# Designing a minibinder for a cytidylate kinase-like protein

The target is a cytidylate kinase-like family protein from Deferribacterales.

Target sequence: MAIVTISRQYGCSGEYVGERVAKALGYQFVNNEIIQYVSILTSTPAHVVKGFDEDYHSNLSAILSKYIDLNIFSDIIKDDPYIKSSTPECIEIPEEESLFDEGIKYNPIFDSESFQKMVERVIFKLAQKGDVVIIGRGAQCILKDHPNTFHVRLYAPFESRVKWVQSKLKIDARTAQQKITDIEQRRKNFIKHYYGAEIDDPTLYHTLINMDKFNIEKTANAIINIVKSNF

Starting binder: SEELKQFLIALADKLMKDFPKDDPLYKLLKKIRDAIENDEPHADLVFEYRKELKKQGKLKEYSVSYELIWTRAEGFEDRV

Structure prediction before any mutation:
């Protein structure tokens, strides 16, 4: 019984590694997109938000229930008085400034302290369930003191990641370099802001794997073997 | 997943009805919708949509639907 968290540099194929690990262990695979949708769903009552009415709220719930048991989050909605309000006050919209406004494109609007607390509650519920692979979203920091966790970081030389991003996205080297830089800076700032940590600090992780010296399959096999031997 | 893709296409179509066809918000939503349908990167378009929402004073009003759309664009980038 383990909770595997995978932090990754952009271009290191963290989701592909995570999917293989989850499949081999019979664990649930949960990526950042699913975590985000669940957190938005649990933070926004359907009847109070323009452009996201009851029909769309129900449709998203039905879709998400195919990937994750939404019942594990039901007590979050019932017991939080801020979620019951007609205004989404537990979701604070950044004013004129965000951590990454101007010049950093990949900054979500929902990065307030209140929303991040909802994300943490979602991740704690996943950890309580167990047998899960969680990609990104600061799970290594959120679950730092949680039992039965295995924290992994995937990294590679910048030049290798430029080549991989170029190939995957069919873009020139300059564009790939800019994407890597912007996304990595955003992730670093997120971890530092919410957890006072450096994302590259090796003490946050049980293991770091160089994807230029390994590959997706060898990396997945290494993680699987560590989990089977130790959890 | 294909279901999340279709959900977001439908959301974009619904949001477009809030604006006349010559509104920059309509035009940006149409580009985002088409990019989602074609499995193309669209984070840059979504960022321009955020900036236009802010310029028109509509960012709070459309914040949840914006965040759903942004989540899909970020998810596309995260698979790299």

Every structure and binding verdict here comes from computation, not from experiment.

## Helix 4 and the target's loops

The S63Q variant, modelled with the target, seems no different as a binder. Serine rests against the target's I93, while glutamine reaches I91 and I109 instead. It looks like an even trade, and the starting design remains the parent.

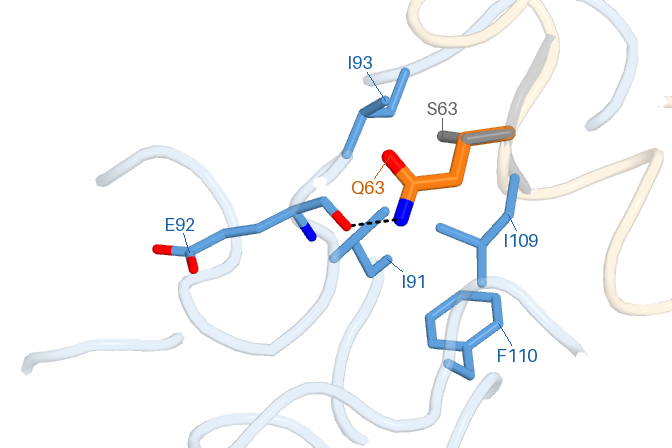
S63Q near target I91, I93 and I109, with the old side chain gray, the new one orange and target residues blue. Throughout, dashed lines are the polar contacts of just the one model drawn; the text counts only contacts that most of the models share.

Here's what E67K does: it raises predicted affinity. The glutamate hydrogen-bonds to the target's Q36 and to the backbone of I109 and F110. Lysine gives up the backbone bonds but keeps Q36, lies along I40, I91 and F115, and forms a salt bridge with D111. That pairing plausibly outweighs the like charge of the target's nearby R137. This variant becomes the parent.

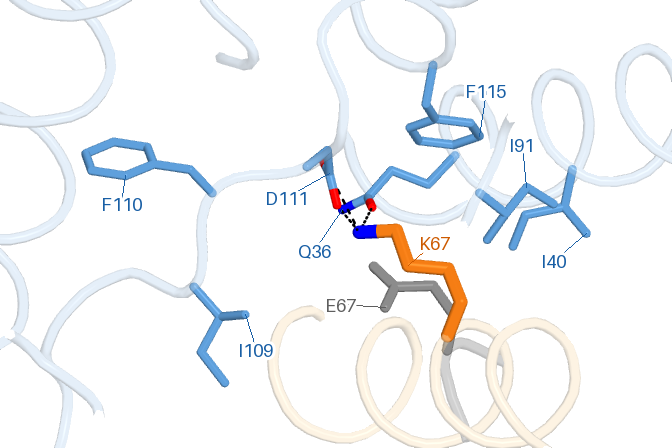
E67K with target Q36, I40, I91, D111 and F115.

## Helix 1 and the central contacts of helix 4

Scored against the parent, L11F+D44N is predicted to bind worse. Phenylalanine adds the target's G51 and F52 to leucine's contact with Y56, but binder A10 loses its backbone hydrogen bond to Y56. On helix 3, asparagine drops a faint contact with target K105. The ring may crowd its neighbours, though either mutation could be responsible.

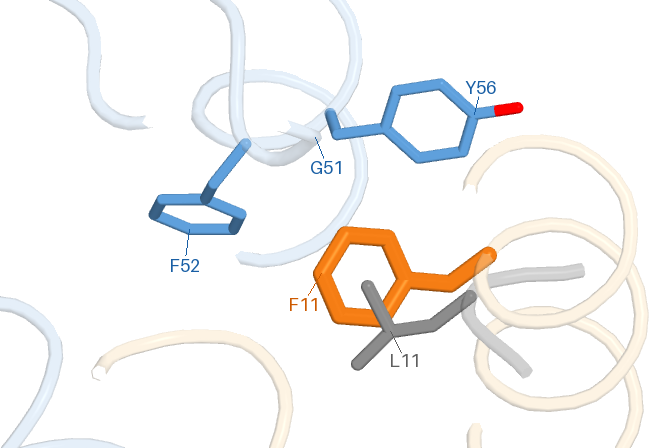
L11F beside target G51, F52 and Y56.

With F7W+L8P, the modelled complex holds about as well as before. Tryptophan keeps the target's L60 and I63 and exchanges Y56 and N59 for Y37. Proline loses leucine's glancing touch on Y37. Proline usually disrupts helices, so this tolerance is surprising, but the pair offers no advantage and is left behind.

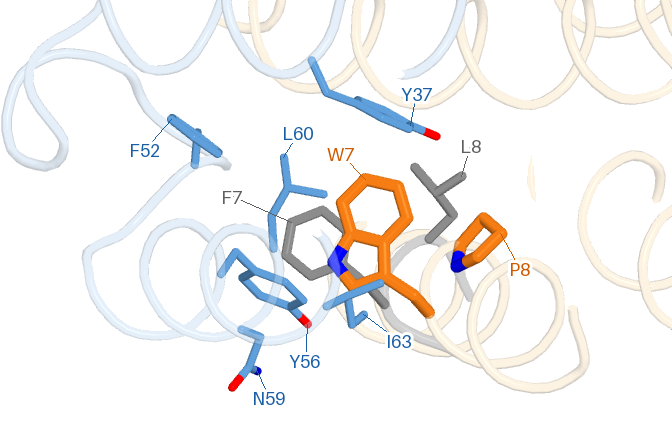
F7W+L8P with target Y37, Y56, N59, L60 and I63.

The way I read the prediction, F7W+T71R is a large loss for binding. Tryptophan again lies on the target's L60 and I63. Threonine fits against target E33, Q36 and Y37, whereas arginine stretches to D111 and approaches R137, where binder K67 already sits. Since F7W was tolerated alongside L8P, I suspect crowded positive charge from T71R, though it is never tested alone.

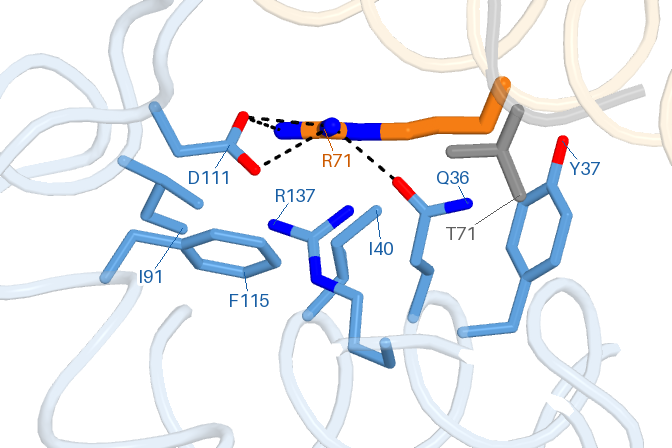
T71R among target Q36, Y37, I40, D111, F115 and R137.

In its model, Y66H+L68F appears to bind much like the parent. Histidine loses tyrosine's light contact with the target's I93 and I109. Phenylalanine keeps leucine's hydrophobic partners, target Y37, I40 and F52, and adds L60. The pocket seems to have room for a ring, but the parent stays.

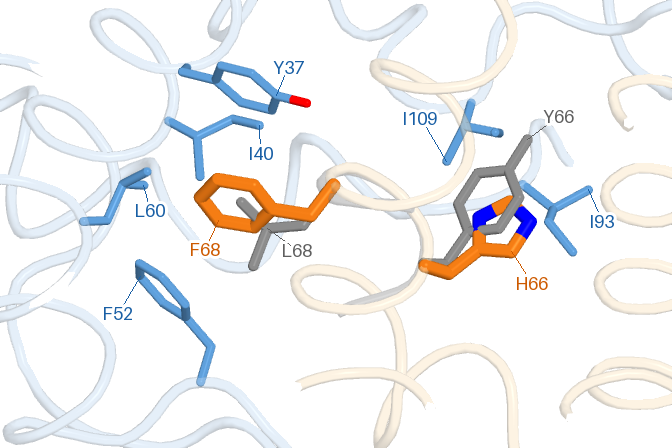
Y66H+L68F with target Y37, I40, F52, L60, I93 and I109.

## Helix 3 and the binder's tail

R50K+S65A leaves predicted affinity essentially unchanged. On helix 3, lysine loses arginine's salt bridge with the target's D101 and only grazes I109. Position 65 makes marginal contact as either serine or alanine. The bridge may be dispensable, or offset by new ones from binder R79 to target E15 and E19. Neither mutation is kept.

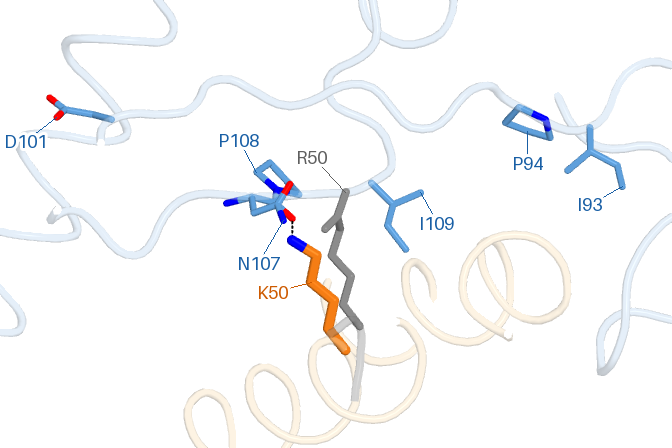
R50K near target D101, N107 and I109.

Compared with the parent, E74Y+V80I is judged a weaker binder by the computation. Tyrosine replaces glutamate's hydrogen bond to the target's Q36 with packing against I109 and R186. At the C-terminus, isoleucine keeps valine's contacts with target Y10, K168 and L169, and its backbone bonds to G11 and C12 as well as S13. The lost polar contact is the likelier cost, but the pair cannot be separated.

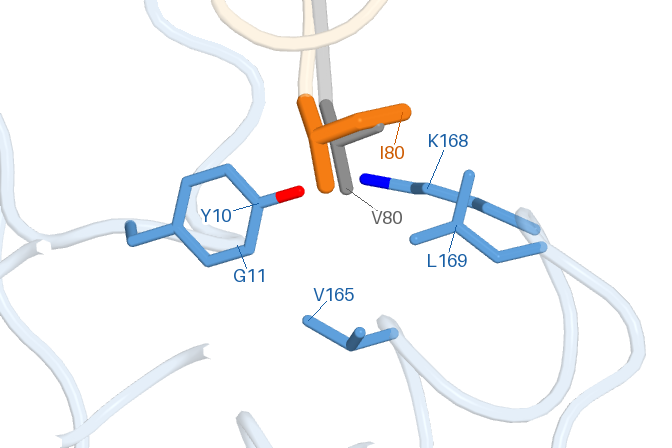
V80I with target Y10, G11, K168 and L169.

## Hydrophobic surfaces facing helices 4 and 1

Owing to K67W, the predicted complex weakens. Tryptophan covers the target's I40, I91, I109, F110 and F115, but gives up the D111 salt bridge and the Q36 hydrogen bond. With both glutamate and tryptophan trailing lysine, this site appears to want a positive tip on a greasy stalk. K67 stays.

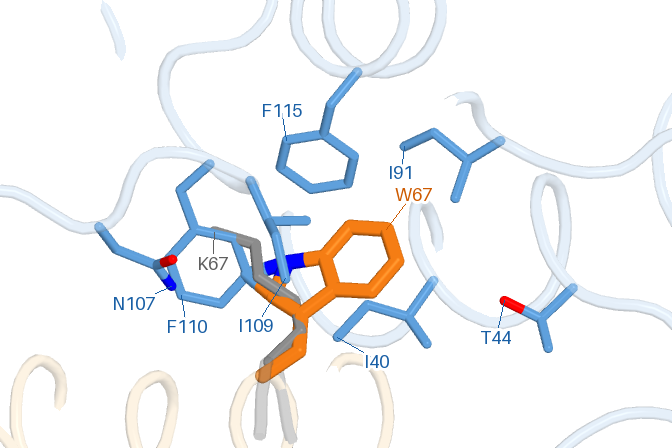
K67W against target I40, I91, I109, F110 and F115.

As I see it, A10K is a non-event for predicted binding. Position 10 hydrogen-bonds to the target's Y56 through its backbone, which either residue can do. The longer side chain finds no partner, and the mutation is dropped.

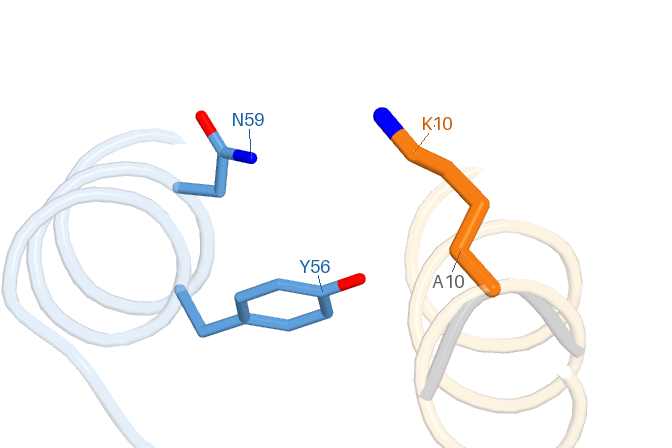
A10K beside target Y56 and N59.

The L4F variant, modelled in the complex, looks like a stronger binder. Leucine touches the target's Y37 and I63; phenylalanine keeps these and extends to L60, L64 and Y67. The ring probably fills a hydrophobic hollow that leucine leaves partly empty. L4F joins E67K in the parent.

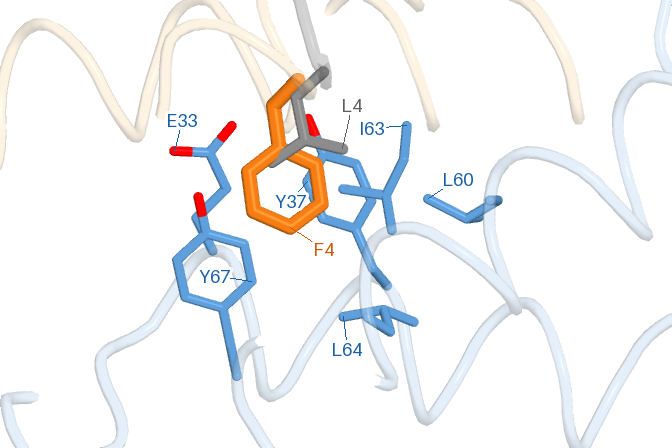
L4F among target Y37, L60, I63, L64 and Y67.

## Around the edges of the interface

R50K+E77K sharply lowers predicted affinity. Lysine 50 turns a faint contact into a salt bridge with the target's E97, and position 77 touches target I183 before and after. Binder K67 also loses its bond to Q36. R50K was tolerated earlier with S65A, so suspicion falls on E77K, which puts a positive charge near the target's K179 and R186, partners of the glutamate in other models.

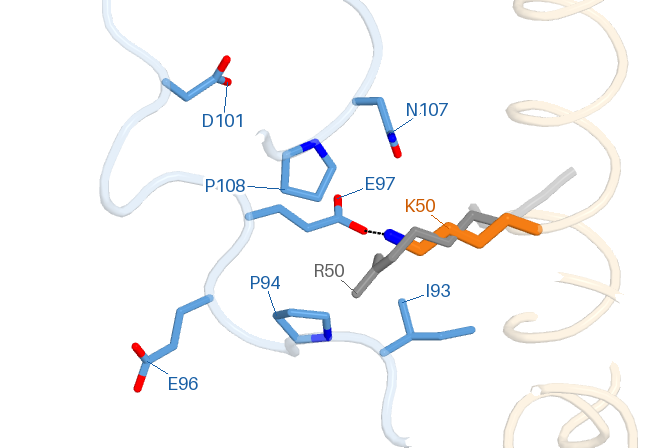
R50K with target E96, E97 and D101.

Set against the parent, L8K is predicted to bind far worse. Both side chains merely brush the target's Y37, so direct contacts don't explain it. Further away, binder K67 loses its links to target Q36 and D111. Lysine may disturb how the binder sits, but proline was tolerated here in an earlier parent, so leucine itself need not be essential.

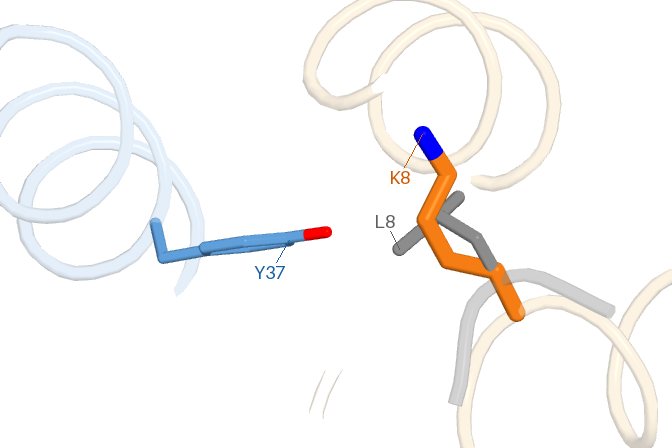
L8K next to target Y37.

With R50N+R72Y, the modelled complex strengthens. Asparagine drops arginine's faint contact with the target's E96 and E97. On helix 4, tyrosine gives up a salt bridge with target E33 and only skims E33 and Y37. These losses don't explain the gain. It may be indirect, as binder F4 now reaches target I34 and E77 makes a backbone bond with Y10. Both mutations enter the parent, with the credit unresolved.

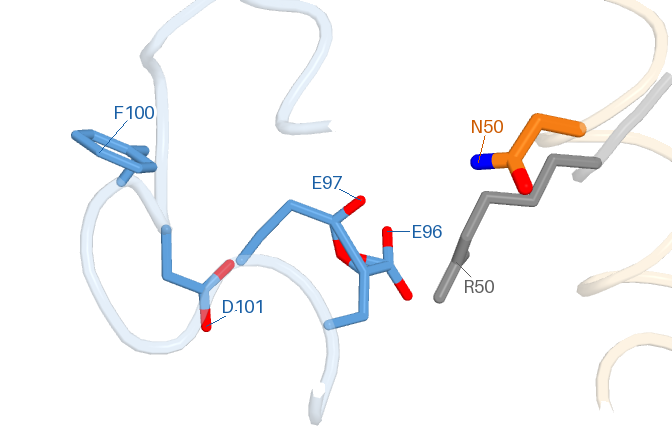
R50N near target E96, E97 and D101.

## Packing on helices 3 and 4

I read F47L as a loss for predicted binding. Phenylalanine on helix 3 rests against the target's Y106 and N107, while leucine makes no lasting contact, presumably for lack of reach. Binder K67 also loses its bridge to D111. F47 stays.

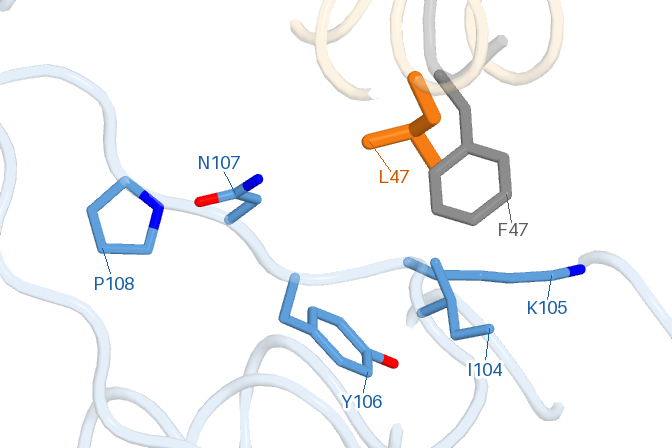
F47L beside target K105, Y106 and N107.

Modelled with the target, L68I comes out as a weaker binder. Isoleucine keeps the target's F52 and picks up L60, but loses Y37 and I40. Leucine and phenylalanine both hold those residues, so branching next to the backbone probably gives the wrong shape. L68 stays.

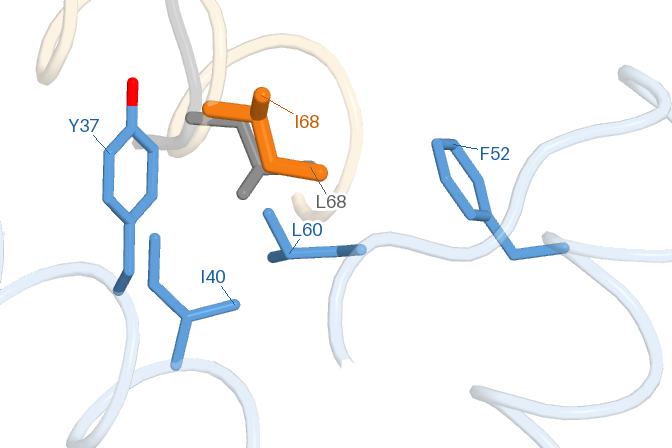
L68I with target Y37, I40, F52 and L60.

## The final design

The best design carries L4F+R50N+E67K+R72Y. It is predicted to bind far better than the start, with a confidently modelled interface.

Final binder: SEEFKQFLIALADKLMKDFPKDDPLYKLLKKIRDAIENDEPHADLVFEYNKELKKQGKLKEYSVSYKLIWTYAEGFEDRV

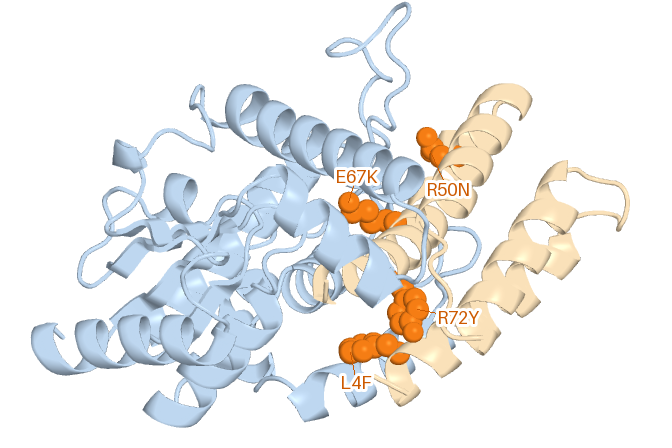
The final complex, with the target pale blue, the binder pale orange and side chains that differ from the start as orange spheres.

## What this target wants

The predictions favor hydrophobic side chains on the target's helical face. Binder F4 fills the hollow around Y37, L60, I63, L64 and Y67, with a large aromatic at position 7 alongside. Position 68 suits leucine, and seems to accept phenylalanine, against target Y37, I40 and F52. On helix 3, the ring of F47 is preferred for reaching target Y106 and N107.

Among the polar contacts, the models favor lysine at 67, paired with target D111. The acidic E74, E77 and D78 face the target's polar and basic residues, and V80 holds the tail against Y10 and S13, though these roles are not tested singly. Positions 10 and 63 look permissive.

The predictions argue against tryptophan at 67, isoleucine at 68, leucine at 47 and lysine at 8. Paired mutations also cast doubt on positive charge at 71 or 77 and on aromatic rings at 11 or 74.